Client: The target is hydrophobin from Pyricularia, with this sequence: MRSFYFALLLAPTAVLSVEININPGTGELCCDQGTPDSSESCKGLGLNSYCCSQARNDNRGGCDPPRIEIFNVGRTVTSFVQGGTCKRTDSQKNVYNAFIGCAK

The starting nanobody is: QVQLQESGGGLVQAGGSLRLSCKASGITLSTYDVTWYRQAPGKERELVALIQPSGSTLTVDSVKGRFTISRDNVQNTVYLEMNNLKPEDTAVYYCNAFNFTTGLDYWGQGTQVTVSS

Predicted starting complex, target first:
């Protein structure tokens, strides 16, 4: 009696994703539809909190999906949450560690 | 100081090929989203192709299969290979480099592509 051991072949995982850290900022920026903010910093200013990128919502490119997949809403960001971050992943598996912007 | 310099434009007959180059100084293009745009007279600027820092690419449907974007990190240059050119590809082609980390973007001055019938 001899047992056959089938070795489980572990396929190597390809690391194809890029992780991108986004510095906070203000202006006409490309943001998402909203994000929680436990600090309530935006609420204290009478504003809402959004996950934002540094991409500008201007006449050269805007927030359109071919350019900006996951921050596709233009917002007037007047402040940001100090130390506040939000994570978003695009369809190419790039990870964006973005900032929490305050806007109407 | 940052500069993007496009080159490789010119006059070509329909069905011909061109390769555009966007060479950067003062920045490392591999950390930027690099996009080729084009603008024909009297028309809005339109995105043509994009390469991300990961090496992932996007090409719009009107040029898919004909145009290819690529990057050479040693030369700090992004290319647009344009094949089977058509008169409707006639435009000024612009290179844009955008960094999601900093929010800075840079534009080249453009290179003219003219495709004669």
């Amino acid at each position: 009696m001899r047992s056959f051991y089938f070795a489980l072949l572990l396929a190597p995982t390809a690391v194809l994703s890029v992780e991108i850290n986004i510095n906070p900022g203000t202006g006409e920026l490309c943001c998402d539809q909203g994000t929680p903010d436990s600090s309530e910093s935006c609420k204290g200013l009478g504003l809402n909190s959004y996950c934002c990128s540094q991409a500008r919502n201007d006449n050269r490119g805007g927030c359109d999906p071919p350019r900006i997949e996951i921050f596709n809403v233009g917002r007037t960001v007047t402040s940001f949450v100090q130390g506040g971050t939000c994570k978003r992943t695009d369809s190419q598996k790039n990870v964006y560690n973005a900032f929490i912007g305050c806007a109407k | 100081q940052v500069q993007l310099q496009e080159s490789g434009g010119g006059l070509v007959q329909a069905g011909g090929s061109l390769r555009l180059s966007c060479k950067a100084s003062g920045i490392t293009l591999s950390t930027y989203d690099v996009t080729w745009y084009r603008q024909a007279p009297g028309k809005e600027r339109e995105l043509v192709a994009l390469i991300q820092p990961s090496g992932s690419t996007l090409t719009v449907d009107s040029v898919k299969g004909r145009f290819t974007i690529s990057r050479d990190n040693v030369q700090n240059t992004v290319y647009l290979e344009m094949n089977n050119l058509k008169p409707e590809d006639t435009a000024v082609y612009y290179c844009n480099a955008f960094n999601f980390t900093t929010g800075l973007d840079y534009w080249g001055q453009g290179t003219q592509v003219t495709v004669s019938s």

Consultant: All structures and binding effects discussed here are inferred by computation, not measured.

Client: Numbering each chain sequentially, what does T to K at position 102 of the binder do?

Consultant: It is predicted to weaken binding. This CDR3 threonine only grazes the target's N23 and Q54, and with lysine no reliable pose emerges. A long, charged side chain may fit poorly here.

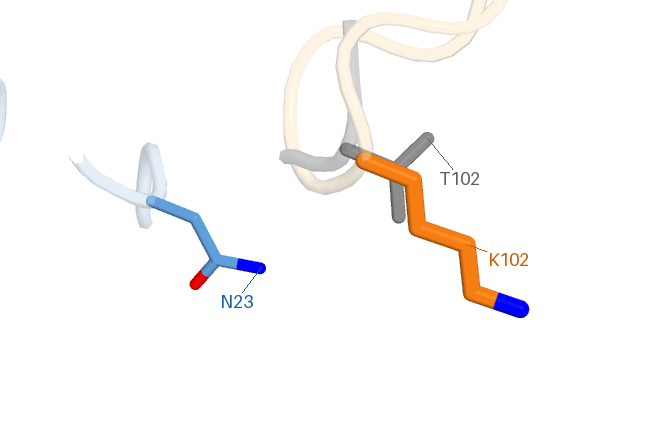
T to K at position 102 near target N23, with the old side chain gray, the new one orange and target residues blue. Here and below, any dashes link polar atoms that lie close in one sampled model; the text counts only contacts that most of the models share.

Client: And G to I at position 103?

Consultant: That is computed to be unfavorable. The CDR3 glycine just brushes target Q54, and the mutant has no dependable pose. The loop may need glycine's small size or backbone freedom.

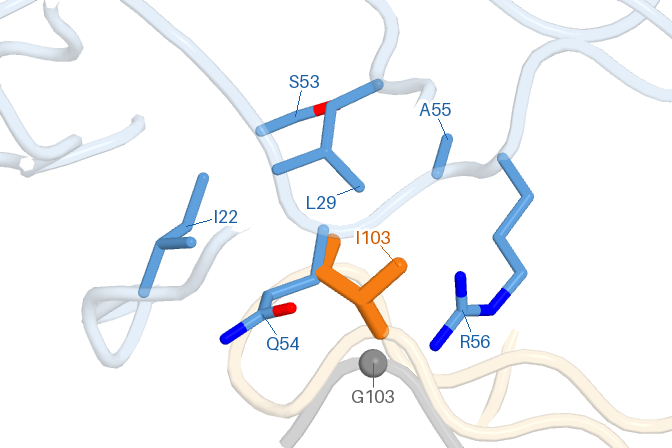
G to I at position 103, laid onto the earlier design's pose, near target S53, Q54, A55 and R56.

Client: What about F to W at position 100?

Consultant: A large predicted gain. In CDR3, phenylalanine rests against the target's S53, I68 and Y96. Tryptophan keeps those and adds I20, A55 and F71, so its broader ring system probably fills this mostly hydrophobic pocket better. This mutant becomes the working design.

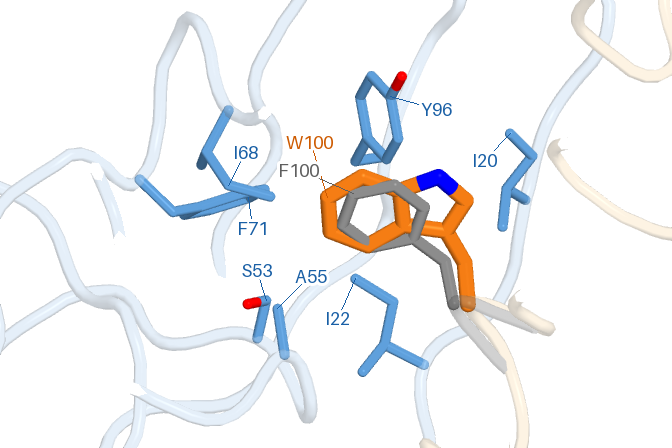
F to W at position 100, among target I20, S53, A55, I68, F71 and Y96.

Client: D to K at position 105?

Consultant: The mutation is predicted to weaken binding. The CDR3 aspartate forms salt bridges with target R56 and R60. Lysine pairs with target D58 instead, but comes near the positive R67. This arginine-rich patch seems better suited to an acid.

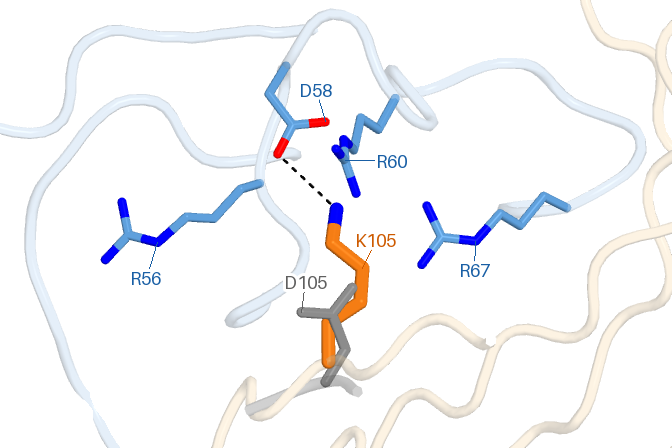
D to K at position 105, with target R56, D58, R60 and R67.

Client: How does W to H at position 100 fare?

Consultant: It is computed to be strongly unfavorable. Histidine retains target I20, I68 and Y96 but loses S53, A55 and F71. Contacts shift elsewhere too, with binder L47 and L58 leaving target P66. The smaller, more polar ring likely underfills the pocket.

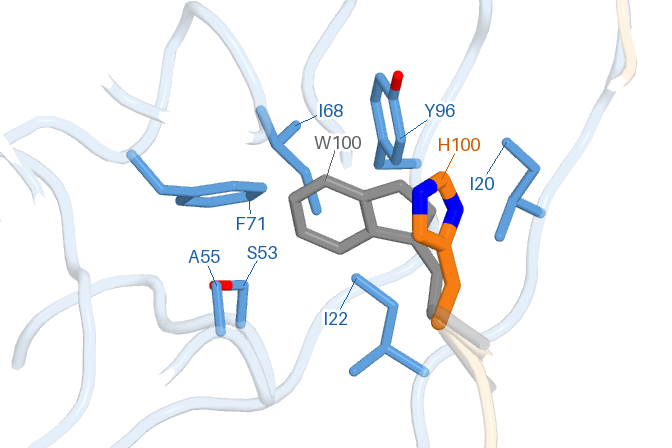
W to H at position 100, among target I20, S53, A55, I68, F71 and Y96.

Client: G to S at position 103?

Consultant: A large predicted loss. Glycine lightly touches target Q54 and R56 in the working design, and serine yields no trustworthy pose. Even a small side chain appears hard to accommodate.

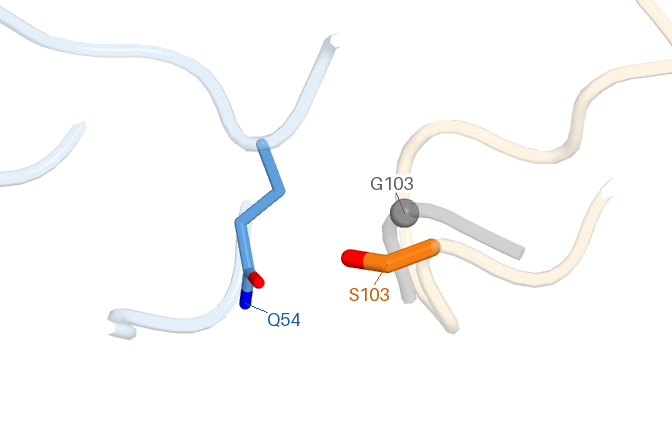
G to S at position 103, beside target Q54.

Client: What happens with S to G at position 56?

Consultant: Predicted binding is essentially unchanged. This CDR2 serine lies against target Q92, which glycine scarcely reaches, and binder D105 loses its salt bridge to target R56. The serine side chain seems to contribute little, but it stays in the working design.

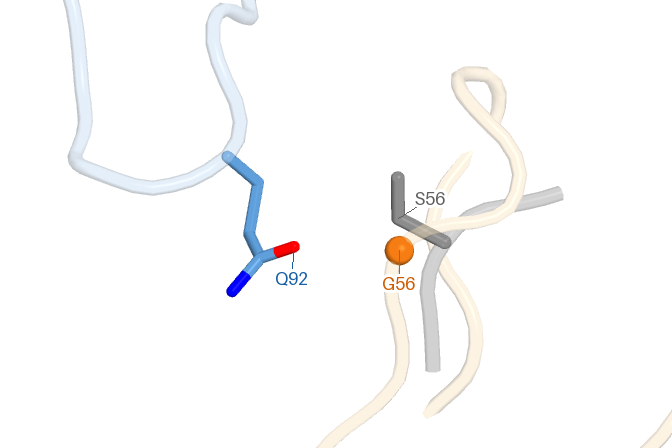
S to G at position 56, beside target Q92.

Client: And G to D at position 103?

Consultant: That is predicted to weaken binding greatly. Glycine's light contact with target Q54 and R56 gives way to no credible pose, although an acid might seem to suit the arginine. With isoleucine and serine also disfavored, the likely constraint is space or loop shape.

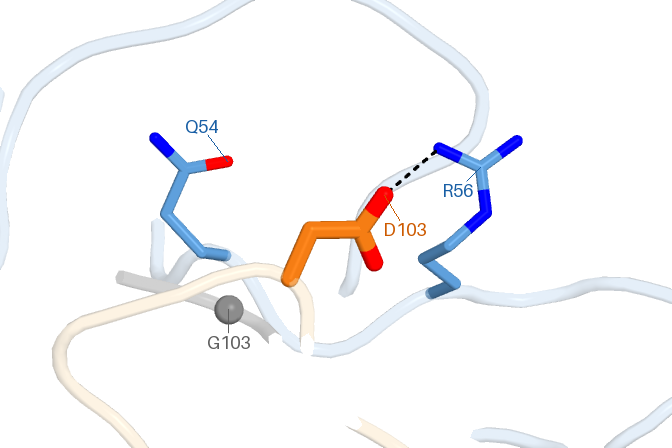
G to D at position 103, near target Q54 and R56.

Client: Q to K at position 52?

Consultant: It is computed to be favorable. The CDR2 glutamine hydrogen-bonds to target N94, whereas lysine bonds to Y96, which also lines the pocket for binder W100. The backbone of binder T57 gains a hydrogen bond to target Q92. Lysine's reach may help CDR2 settle, and it joins W100 in the working design.

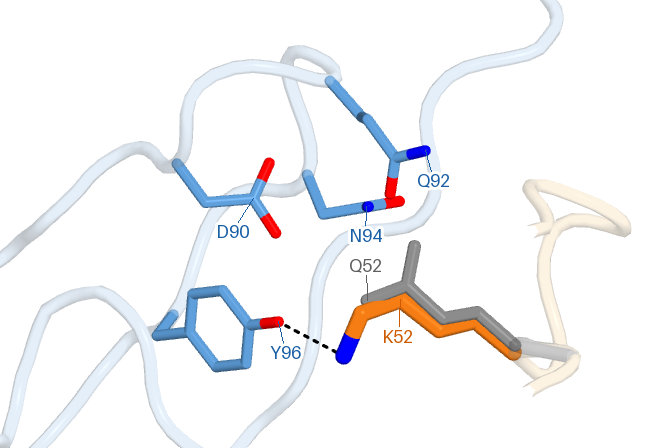
Q to K at position 52, with target D90, Q92, N94 and Y96.

Client: What about S to H at position 56?

Consultant: A predicted loss. Histidine keeps serine's contact with target Q92 and adds a hydrogen bond to it. However, binder T57 loses its backbone bond to Q92, binder S54 leaves target V18, and binder W100 leaves target A55. The new bond apparently does not repay the disturbance.

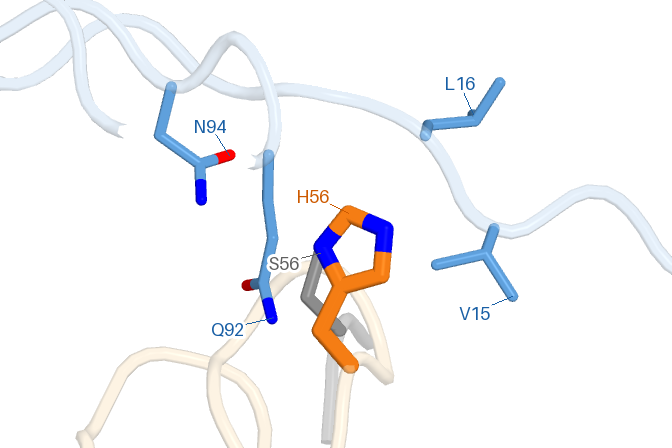
S to H at position 56, near target V15, L16, Q92 and N94.

Client: F to I at position 98?

Consultant: This is computed to be highly unfavorable. The CDR3 phenylalanine sits against target A55, and isoleucine leaves the pose uncertain. Both are hydrophobic, so the flat ring may matter, perhaps in supporting the loop.

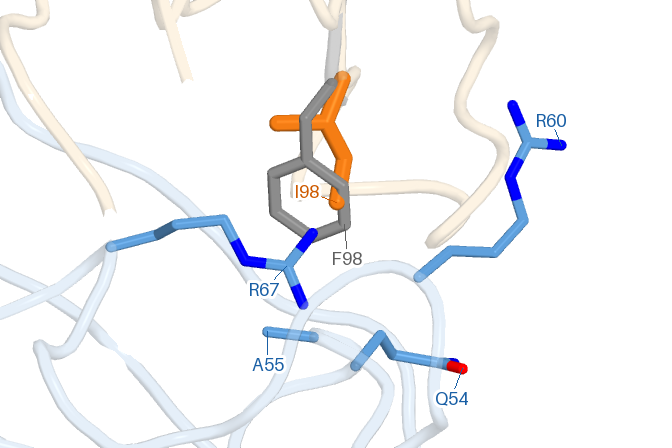
F to I at position 98, near target Q54, A55, R60 and R67.

Client: How about L to V at position 58?

Consultant: The mutation is predicted to strengthen binding. At this CDR2 position both residues lean on target P66, a natural partner for a nonpolar side chain, so the contacts do not explain the difference. The working design now carries K52, V58 and W100.

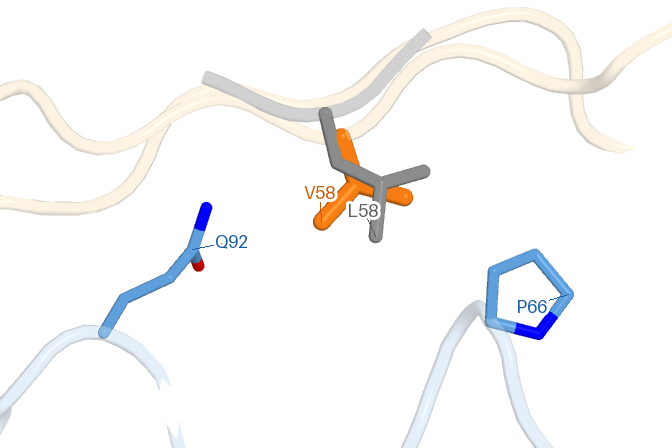
L to V at position 58, with target P66 and Q92.

Client: S to F at position 56?

Consultant: It is computed to be unfavorable. Phenylalanine still meets target Q92, but the hydrogen bonds from binder K52, S54 and T57 to target Y96, N94 and Q92, respectively, disappear. The ring probably displaces CDR2.

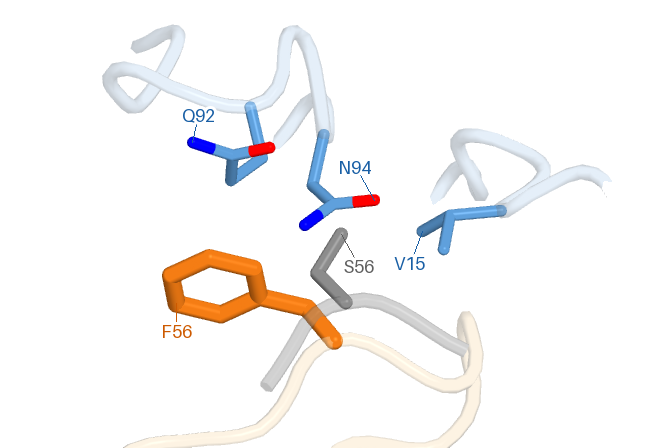
S to F at position 56, near target V15, Q92 and N94.

Client: And P to L at position 53?

Consultant: It is computed to be about neutral. The CDR2 proline has no lasting target contact, while leucine reaches target V18 and I20. Binder K52 trades target Y96 for a salt bridge to E69 and a hydrogen bond to Q92, and binder T57 loses its backbone bond. These changes seem to cancel, and proline stays.

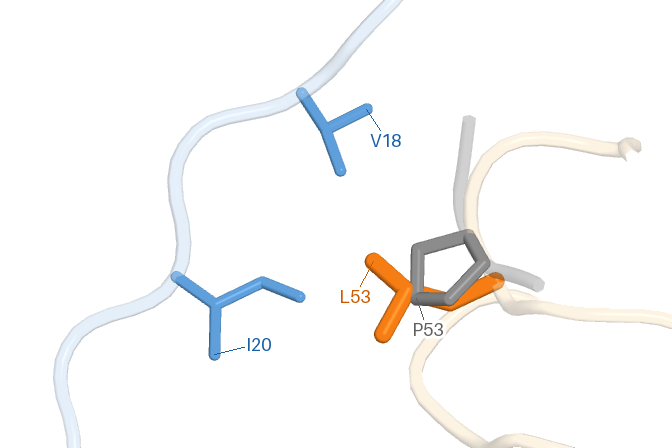
P to L at position 53, with target V18 and I20.

Client: T to V at position 57?

Consultant: No real change is predicted. This CDR2 residue bonds to target Q92 through its backbone, which valine does equally well, so the hydroxyl looks dispensable. The working design keeps threonine.

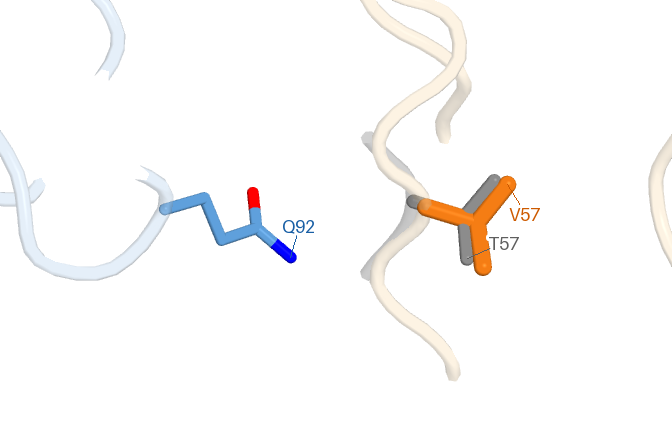
T to V at position 57, beside target Q92.

Client: What does S to D at position 56 do?

Consultant: It is predicted to weaken binding. Aspartate touches target Q92 as serine does, but binder K52 loses its bond to target Y96, and binder T57 its bond to Q92. Even this modestly larger, charged side chain seems to unsettle its neighbors.

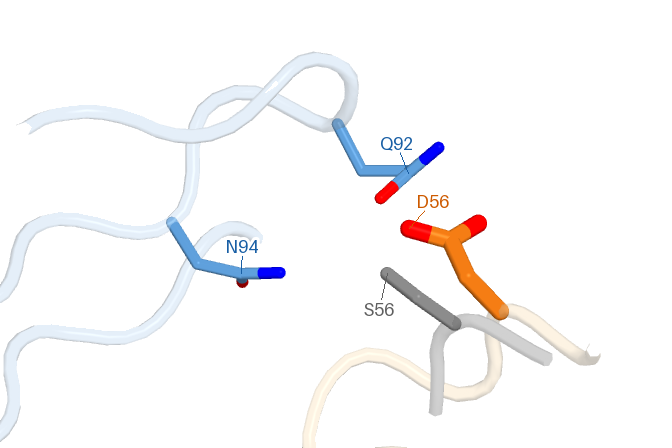
S to D at position 56, near target Q92 and N94.

Client: W to Y at position 100?

Consultant: A large predicted loss. Tyrosine keeps target S53 and Y96 and picks up I22, but gives up I20, A55, I68 and F71. New contacts elsewhere, such as binder F98 against target Q54, do not compensate. Being aromatic is apparently not enough without tryptophan's breadth.

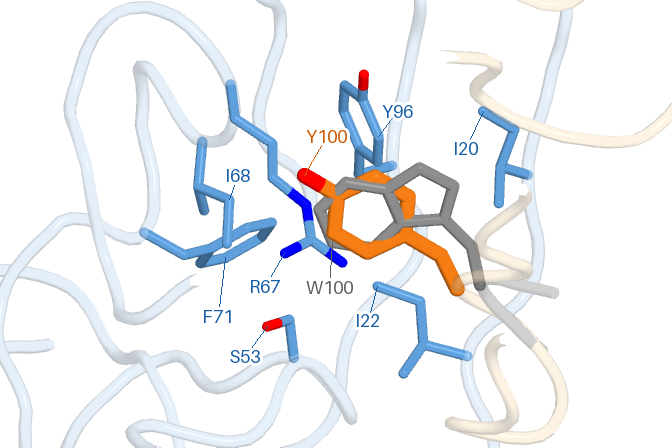
W to Y at position 100, among target I20, I22, S53, I68, F71 and Y96.

Client: S to Q at position 54?

Consultant: That is computed to be unfavorable. The CDR2 serine hydrogen-bonds to target N94, while glutamine only skims L16, V18 and N94. Binder L50 gains contact with target R67, but binder W100 loses target A55. Glutamine may be too long to make serine's bond.

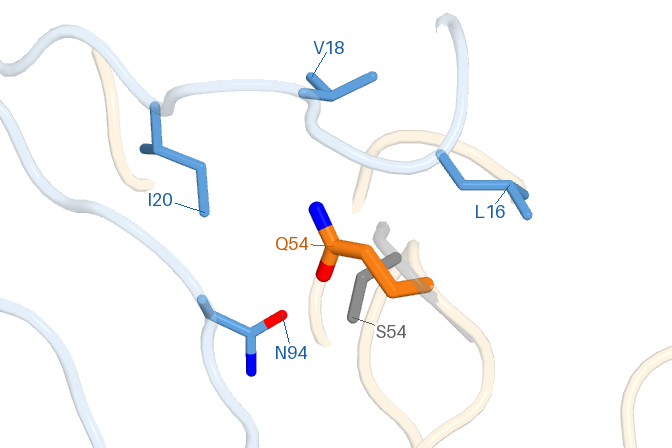
S to Q at position 54, near target L16, V18, I20 and N94.

Client: And S to E at position 56?

Consultant: It is predicted to weaken binding sharply. Glutamate keeps the contact with target Q92 but approaches the negative D90, and the hydrogen bonds from binder K52, S54 and T57 vanish. Charge repulsion probably adds to the cost of a larger side chain.

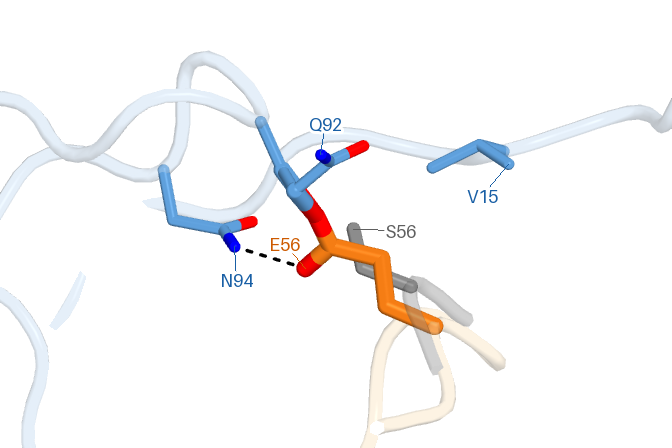
S to E at position 56, near target V15, Q92 and N94.

Client: Which design comes out best overall?

Consultant: The one combining Q to K at position 52, L to V at position 58 and F to W at position 100. It shows a large predicted gain over the start, with moderate confidence in the modelled interface. Its sequence is: QVQLQESGGGLVQAGGSLRLSCKASGITLSTYDVTWYRQAPGKERELVALIKPSGSTVTVDSVKGRFTISRDNVQNTVYLEMNNLKPEDTAVYYCNAFNWTTGLDYWGQGTQVTVSS

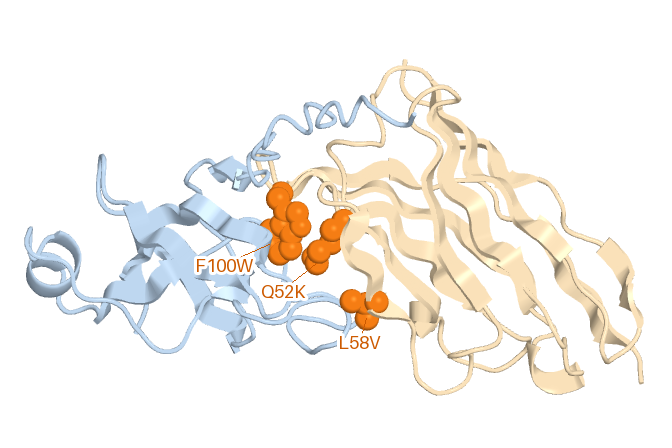
The whole final complex, target pale blue and binder pale orange, with side chains that differ from the start as orange spheres.

Client: So what does this target want from a binder?

Consultant: The predictions favor, above all, tryptophan at binder position 100, filling the target pocket of I20, S53, A55, I68, F71 and Y96. Around it they favor phenylalanine at 98, glycine at 103, threonine over lysine at 102, and an acid at 105 facing target R60. Binder T101 bonds to the target backbone at N21 and N23, while framework L47 covers target P66 and R67 and framework W107 meets R60, though none of these binder positions is varied here.

In CDR2, they favor lysine at 52 for target Y96, serine at 54 for target N94, and valine at 58 against target P66. Position 57 works through its backbone, and 53 tolerates leucine. They argue against smaller rings at 100, any side chain at 103, positive charge at 105, and anything larger than serine at 56, especially glutamate near target D90.